# Substitutions in a nanobody designed against sulfurtransferase TusE

The target is the bacterial sulfurtransferase TusE: MAQLKVGDFSLDLDEDGFIQQPEKWDKNVALALAETEGVNELSEKHWKLVNYLREYYQKFGVAPMIRKVCKDTNMKLNEIYELFPSGPAKGACKVAGLPKPTGCV

The starting binder is a 117-residue nanobody (VHH): QVQLQESGGGLVEAGGSLRLSCLGSGLISSLSSVGWFRQAPGKEREFVASIGILLDSTNYADSVKGRFTISRDNAKNTVYLQMSSLKPEDTAVYYCAGKRYSGSYVWGQGTQVTVSS

Co-folded model of the target and the binder:
């Protein structure tokens, strides 16, 4: 079982790198997760996508379908891959601290 | 860039109602949410309510739940705070605040709300 180091504390990761304590997510956890995905800084567009995913999940209890993500954020799928090379599920949803998704793909 | 301008403050008797408006100019789509904070004399600025720009998700401080309603009109780039059942404790300067996706804020200049007993 791998761990994510965030300053003075650690969070557990599953085998695909998703945090197992989503309630402890914050800006610093997001930055640490982004580094595991080769994303060394989060731009305003990165934060827009991350915050959208979190707001959607908090409101509806499920991850959004990719078509809905693209429409609501005004981003094309290729832009999402430019921001998170591992894509919307293993990249963006992971950094957003969502559970490993079945719908974000 | 974004500028926010409040209006609608004033004097109202306890139990009354007042609607605050926050007119946004510039790129409102650059904000994750727009909301309201308030500051009474001698107290710290406190959160009142917010609405998310992409999904219209609303949040309220416990002290105002059931009495205040936040809404927005995209065509007018305006966020409203409908205040009902006002109490003297609601007396404060009310600030419109826009939260950027990175977490920093854009602030309006504030509008005074005074609730008399």
């Amino acid at each position: 079982m791998a761990q994510l180091k965030v300053g003075d504390f650690s969070l557990d990761l599953d085998e695909d790198g998703f945090i197992q304590q989503p309630e402890k997510w914050d800006k610093n956890v997001a930055l640490a997760l982004a580094e595991t995905e080769g994303v060394n800084e989060l731009s305003e567009k990165h934060w827009k996508l991350v915050n959208y995913l979190r707001e959607y999940y908090q409101k509806f209890g499920v991850a959004p379908m990719i078509r809905k993500v693209c429409k609501d954020t005004n981003m094309k799928l290729n832009e999402i891959y430019e921001l998170f090379p591992s894509g919307p599920a293993k990249g963006a949803c992971k950094v957003a601290g969502l559970p490993k998704p079945t719908g974000c793909v | 860039q974004v500028q926010l301008q409040e209006s609608g403050g004033g004097l109202v008797e306890a139990g009354g109602s007042l609607r605050l408006s926050c007119l946004g100019s510039g790129l409102i789509s650059s904000l994750s949410s727009v909301g309201w904070f308030r500051q009474a004399p001698g107290k710290e600025r406190e959160f009142v309510a917010s609405i998310g720009i992409l999904l219209d998700s609303t949040n309220y401080a416990d002290s105002v739940k059931g009495r205040f309603t936040i809404s927005r009109d995209n065509a007018k780039n305006t966020v409203y705070l409908q205040m009902s059942s006002l109490k003297p404790e609601d007396t404060a300067v009310y600030y419109c605040a826009g939260k950027r996706y990175s977490g920093s804020y854009v602030w309006g200049q504030g509008t005074q709300v005074t609730v008399s007993s």

Residues are numbered sequentially along each chain, not by an antibody scheme. All structures and binding outcomes here come from computational prediction, and none has been measured.

## The site

The nanobody sits against a helical surface of TusE, using two of its loops. In CDR2, L54 packs on target K48 and Y52. Binder L55 packs on target Y52, E55 and Y56 and makes a backbone hydrogen bond to target K59, while binder S57 packs against and hydrogen-bonds to target E55. In CDR3, Y101 rests on target W47 and K48 with a backbone hydrogen bond to target N51, and binder S102 hydrogen-bonds to target E44.

Each round alters the parent, meaning the best design so far, and is judged against it.

## Round 1: S102F

Predicted binding affinity following S102F turns out lower. In the parent, this CDR3 serine hydrogen-bonds to target E44, but the variant cannot be placed on the target with confidence. Phenylalanine has no hydroxyl and is much bulkier, so it plausibly suits a carboxylate neighbor poorly. The parent stays.

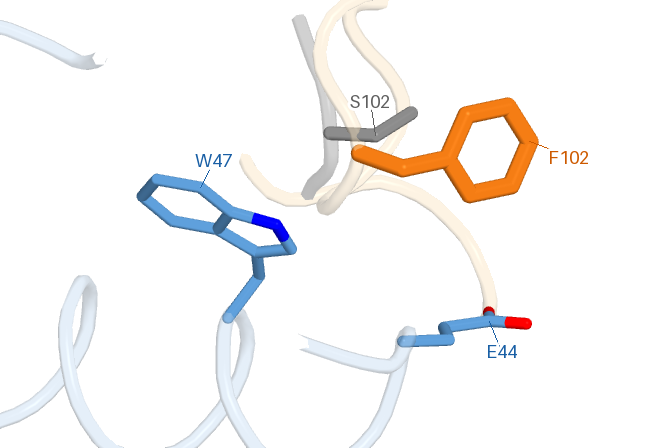
S102F near target E44 and W47, with the old side chain in gray, the new one in orange and target residues in blue. Each close-up shows one of several predicted models, with close polar atoms joined by dashes; the text follows the consensus of the predictions, so the two can differ.

## Round 2: I53F

With I53F, this binder is predicted to grip the target worse. The CDR2 isoleucine has no steady contact with TusE, and the variant's position is uncertain, so contacts do not explain the result. The parent is unchanged.

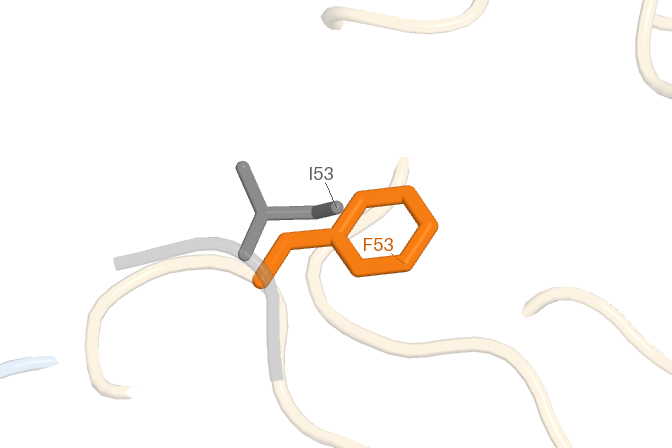
I53F, with no target residue close enough to be drawn.

## Round 3: Y101L

Engagement of the target by the Y101L variant wanes in the prediction. Binder Y101 lays its ring against target W47 and K48, whereas no reliable arrangement emerges with leucine. A flat ring probably covers an indole and the hydrocarbon stem of a lysine better than a short, branched chain does. Tyrosine stays.

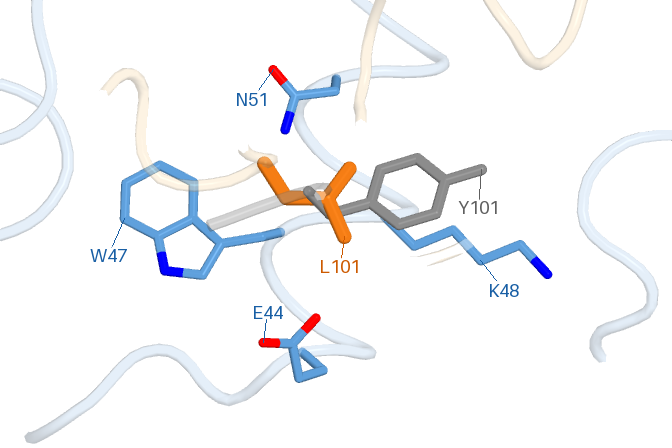
Y101L beside target E44, W47, K48 and N51.

## Round 4: L54R and D56Q

The pair L54R and D56Q is likely, relative to the parent, to be strongly detrimental to binding. In the parent's CDR2, L54 packs on target K48 and Y52, and binder D56 only grazes target E55 and K59. The variant has no dependable binding geometry. Arginine brings positive charge toward a target lysine while glutamine removes a negative charge, but neither can be blamed separately. Both are dropped.

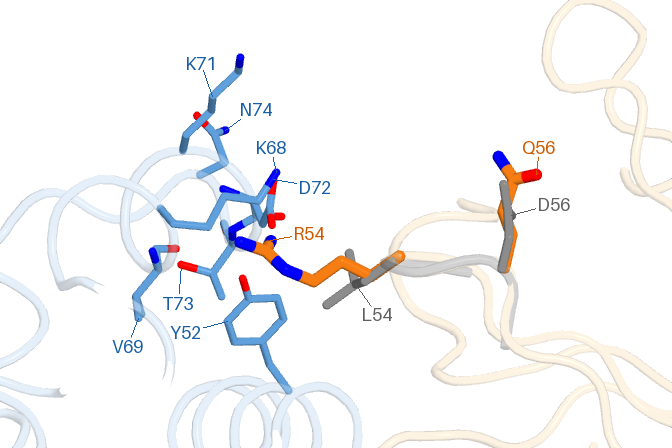
L54R and D56Q, with the variant laid onto the earlier design's pose, near target residues including Y52, K71, D72 and T73.

## Round 5: L54W, Y101F and S102T

Together, L54W, Y101F and S102T make the binder bind better in the model. Binder W54 keeps the leucine's contacts with target K48 and Y52, extends to N51, E55 and T73, and makes a backbone hydrogen bond to E55. Binder F101 still covers target W47 and K48, and now packs on N51 in place of the backbone hydrogen bond. Binder T102 trades the bond to target E44 for a backbone hydrogen bond to target K27.

Elsewhere, binder D56 gains a backbone hydrogen bond to target E55, and binder L55 loses its packing on target Y52. The broad indole is an attractive explanation for the gain, but this round cannot divide the credit. All three substitutions enter the new parent.

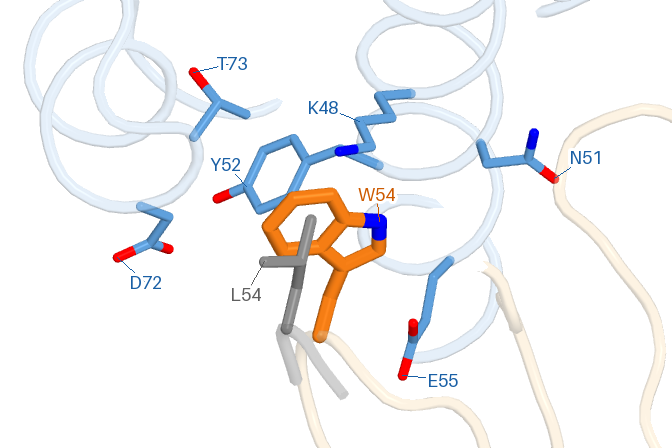
L54W among target K48, N51, Y52, E55, D72 and T73.

## Round 6: S57Y

Predicted affinity following S57Y turns out much lower. At this CDR2 position, tyrosine keeps the backbone hydrogen bond and packing with target E55 and reaches target Q58 and K59. However, the serine's side-chain hydrogen bond to E55 disappears, as does one between binder N59 and target Q58. The extra packing apparently cannot replace these polar contacts, and serine stays.

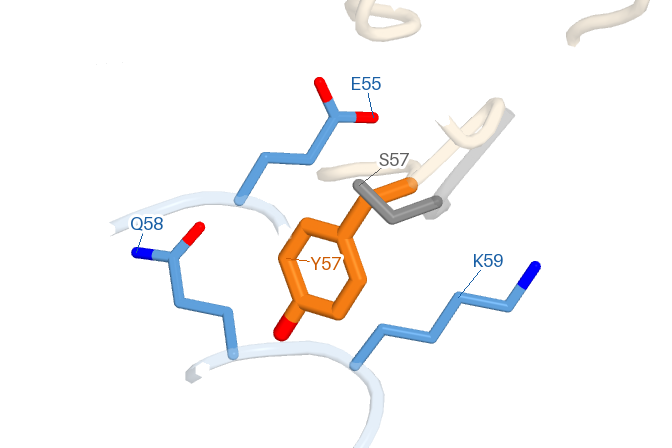
S57Y beside target E55, Q58 and K59.

## Round 7: L55I and F101H

With L55I and F101H, this binder is expected to grip the target far worse. In the parent, L55 packs on target E55 and Y56, with backbone hydrogen bonds to E55 and K59, and binder F101 covers target W47, K48 and N51. The variant's placement is unreliable. Isoleucine branches closer to the backbone, and histidine is smaller and more polar than phenylalanine, so either could disturb the fit. Neither is kept.

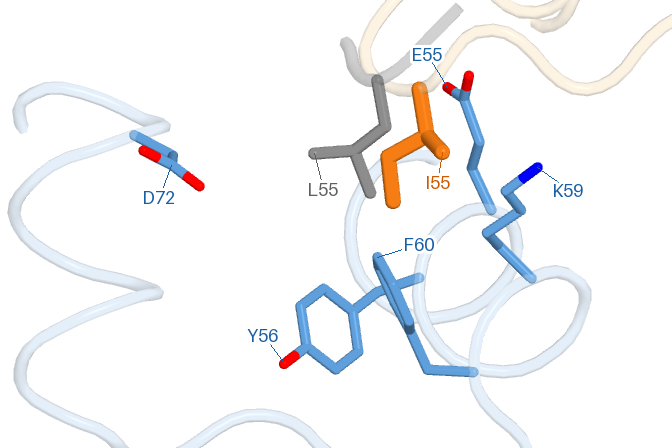
L55I near target E55, Y56, K59, F60 and D72.

## Round 8: I53F

Modelled engagement of the target by the I53F variant intensifies. Both the old and new residues only brush target E55, and the changes lie elsewhere. Binder W54 gains a hydrogen bond to the backbone of target K48 while losing its packing on E55, and binder T102 now packs on target E44.

The phenylalanine may act indirectly, by adjusting how CDR2 sits. The same substitution scored lower in round 2, so its value evidently depends on the surrounding sequence. F53 is carried forward.

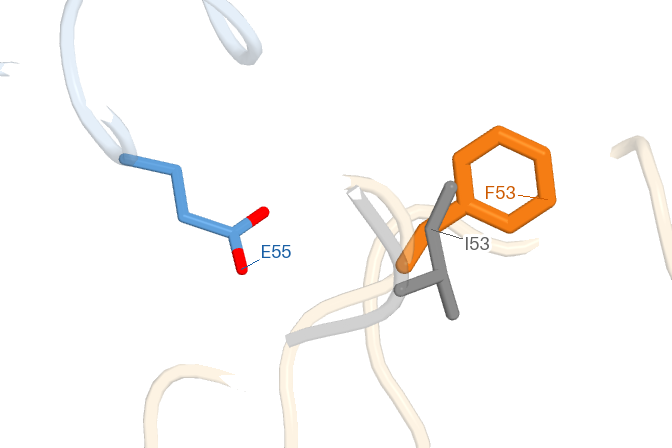
I53F beside target E55.

## Round 9: S57Y and G103Y

Combining S57Y and G103Y is likely to be highly detrimental to binding. In the parent, S57 hydrogen-bonds to target E55, while G103 in CDR3 has no steady target contact. The model finds no convincing fit for the variant. S57Y already fared badly alone, so we learn little about G103Y. The parent stands.

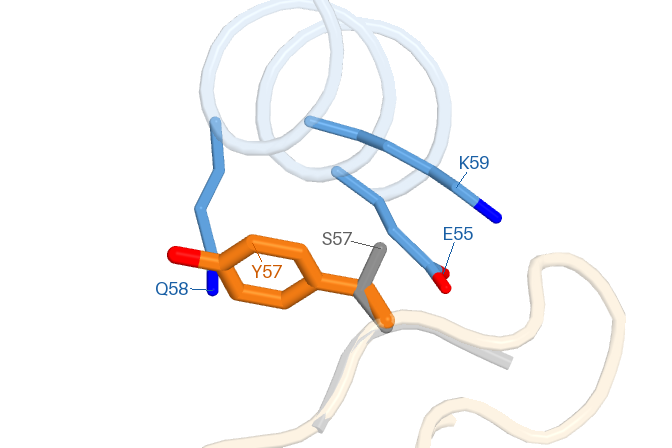
S57Y near target E55, Q58 and K59, with the variant laid onto the earlier design's pose.

## Round 10: L55V and S57N

L55V and S57N together make the binder bind far worse in the prediction. The parent's L55 packs on target E55, Y56 and K59, and its S57 hydrogen-bonds to target E55, but the variant's contacts cannot be read reliably. Valine may be too short to fill the leucine's place, though this round cannot separate the two changes. The pair is discarded.

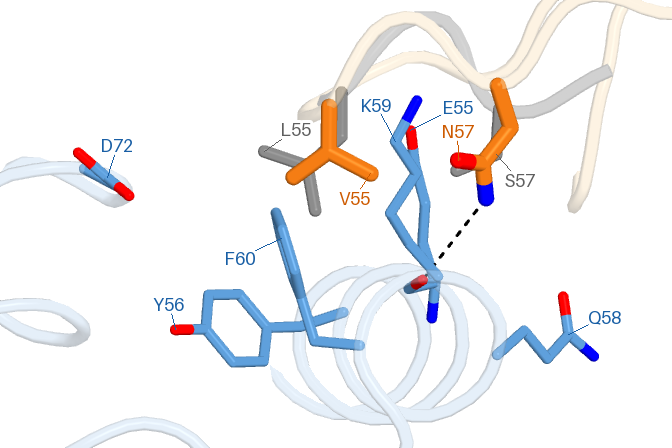
L55V and S57N near target E55, Y56, Q58, K59, F60 and D72.

## Round 11: S29P, W54L and Y105R

Computed affinity following S29P, W54L and Y105R turns out much lower, and the complex is poorly defined. In the parent, S29 in CDR1 grazes target K48, and Y105 in CDR3 makes no steady contact. Binder W54, by contrast, packs on target K48, N51, Y52 and T73 and hydrogen-bonds to N51 and the K48 backbone. Losing the indole is the natural suspect, although proline or arginine could also alter the loops. None is retained.

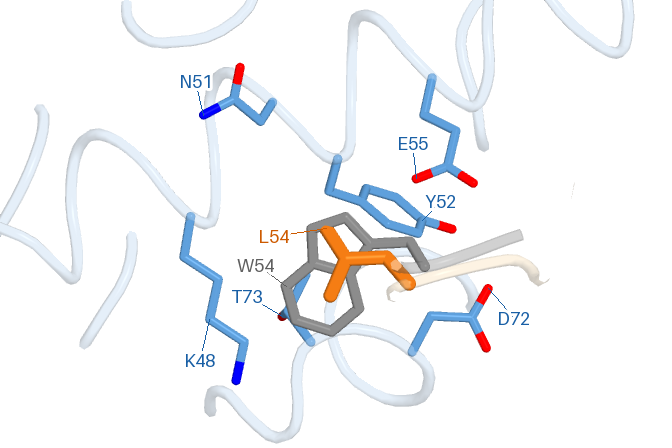
W54L among target K48, N51, Y52, E55, D72 and T73.

## Round 12: S29D and K99E

With S29D and K99E, this binder is predicted to grip the target better. Binder D29 only skims target K48, as the serine did. In CDR3, K99 had no steady contact, and E99 lightly touches target K27. Such faint contacts explain little. Both substitutions make the binder more negative near target lysines, so electrostatic attraction is a reasonable inference, without credit to either alone. Both join the parent.

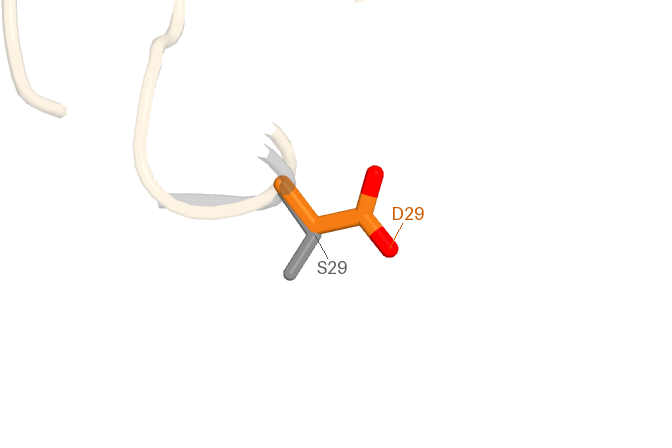
S29D, with no target residue close enough to be drawn.

## Round 13: S57N

Predicted engagement of the target by the S57N variant strengthens. Binder N57 still packs on target E55, but replaces the serine's hydrogen bonds with one from its side chain to the E55 backbone. Binder F53 gains a backbone hydrogen bond to target E55, binder D56 loses one, and binder W54 packs on E55 again.

A compact polar side chain seems to suit this position, unlike tyrosine. The result also points toward L55V as the difficulty in round 10, although that parent was different. N57 is carried forward.

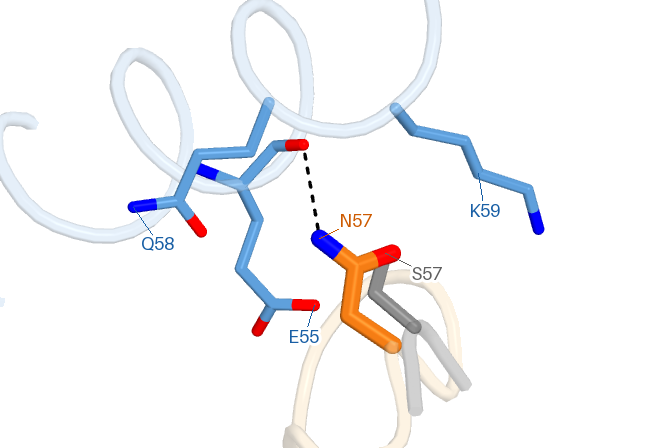
S57N beside target E55, Q58 and K59.

## Round 14: F101M

F101M is likely, relative to the parent, to be very detrimental to binding. Methionine still packs on target W47 and K48, but it exchanges packing on N51 for a backbone hydrogen bond and loses the parent's backbone bond to target K27. Binder S32 picks up packing on target N51, while binder D29 and W54 lose hydrogen bonds to target K48, and the bonds around target E55 rearrange. As in round 3, a hydrophobic chain seems a poor replacement for a rigid ring. F101 stays.

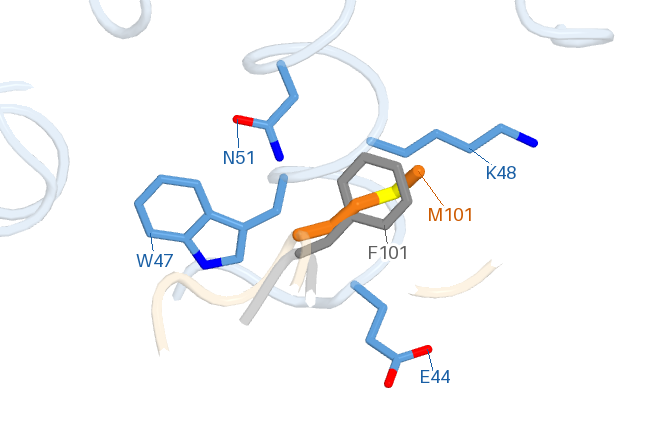
F101M beside target E44, W47, K48 and N51.

## Round 15: L55F and F101M

L55F and F101M together make the binder bind far worse in the model. Binder F55 adds packing on target Y52 and F60 but loses the backbone hydrogen bond to target K59. Binder M101 now packs only on target K48, and binder W54 loses its hydrogen bonds to target N51 and the K48 backbone. Since F101M alone carries a large predicted penalty, we can say only that L55F does not rescue it. Neither is kept.

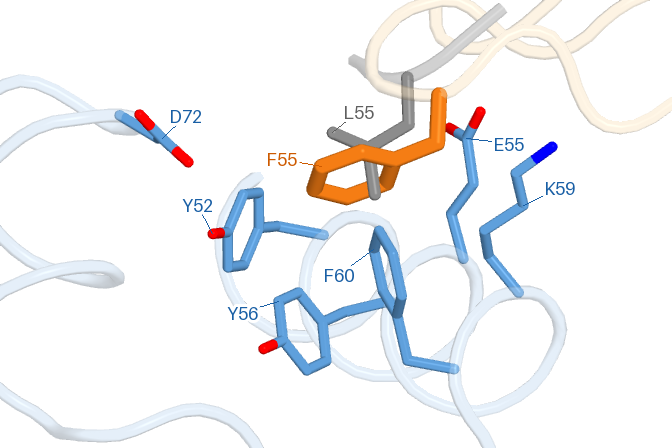
L55F among target Y52, E55, Y56, K59, F60 and D72.

## Round 16: W54Q

Predicted affinity following W54Q turns out far lower, and the variant cannot be positioned with any certainty. Binder W54 spans target K48, N51, Y52, E55 and T73. Glutamine can donate hydrogen bonds but lacks the broad ring surface, which suggests that the indole's size and shape matter. W54 remains.

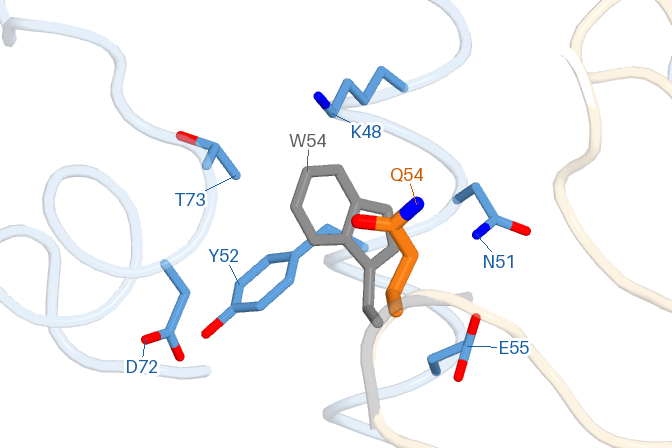
W54Q among target K48, N51, Y52, E55, D72 and T73.

## Round 17: F53W

With F53W, this binder is expected to grip the target much worse. Binder F53 makes a backbone hydrogen bond to target E55, which W53 merely grazes. Binder D56 and N57 gain backbone bonds to that glutamate, but binder W54 stops packing on it and binder T102 stops packing on target E44. The larger ring may shift the loop out of place. F53 stays.

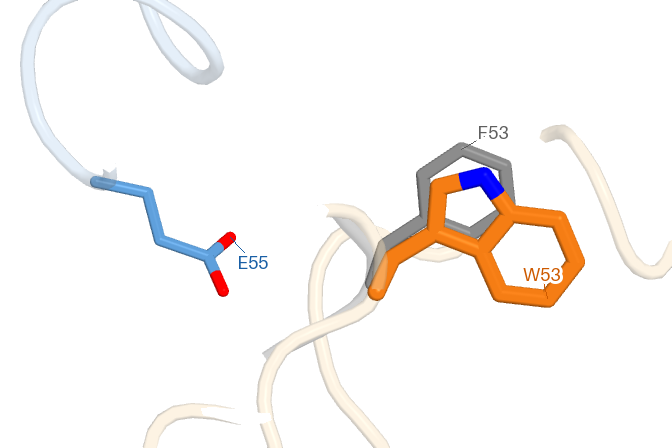
F53W beside target E55.

## The resulting design

The best design is the one from round 13, carrying S29D, I53F, L54W, S57N, K99E, Y101F and S102T. It is predicted to bind far better than the starting nanobody, and its interface is modelled with confidence.

Its sequence is: QVQLQESGGGLVEAGGSLRLSCLGSGLIDSLSSVGWFRQAPGKEREFVASIGFWLDNTNYADSVKGRFTISRDNAKNTVYLQMSSLKPEDTAVYYCAGERFTGSYVWGQGTQVTVSS

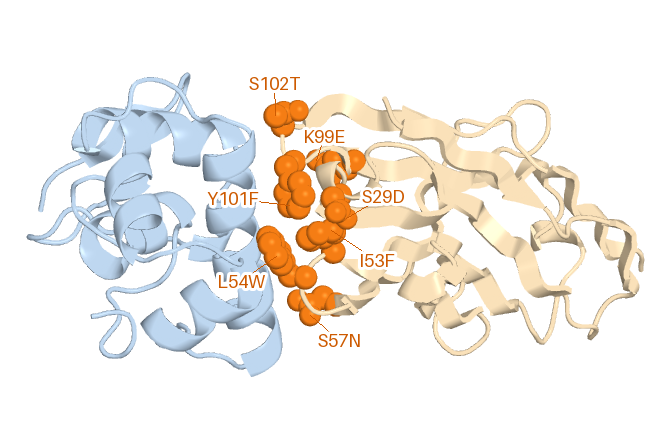
The whole final complex, with the target in pale blue, the binder in pale orange and side chains that differ from the start as orange spheres.

## What TusE wants from a binder

The predictions favor two aromatic anchors on the binder: tryptophan at 54, spanning target K48, N51, Y52, E55 and T73, and phenylalanine at 101, covering target W47, K48 and N51. Around target E55, they favor leucine at binder position 55, which also reaches target Y56 and K59, and a compact polar residue at 57, preferably asparagine.

In supporting positions, the predictions favor phenylalanine at binder position 53, though only in the later sequence context, and a small hydroxyl-bearing residue at 102, beside target E44. Acidic residues at binder positions 29 and 99 are favored as a pair, near target K48 and K27.

The predictions argue against glutamine at binder position 54, leucine or methionine at 101, and extra bulk in the form of W53, Y57 or F102. Replacements for binder L55 appear only in unfavorable combinations, so the case for keeping leucine is less direct.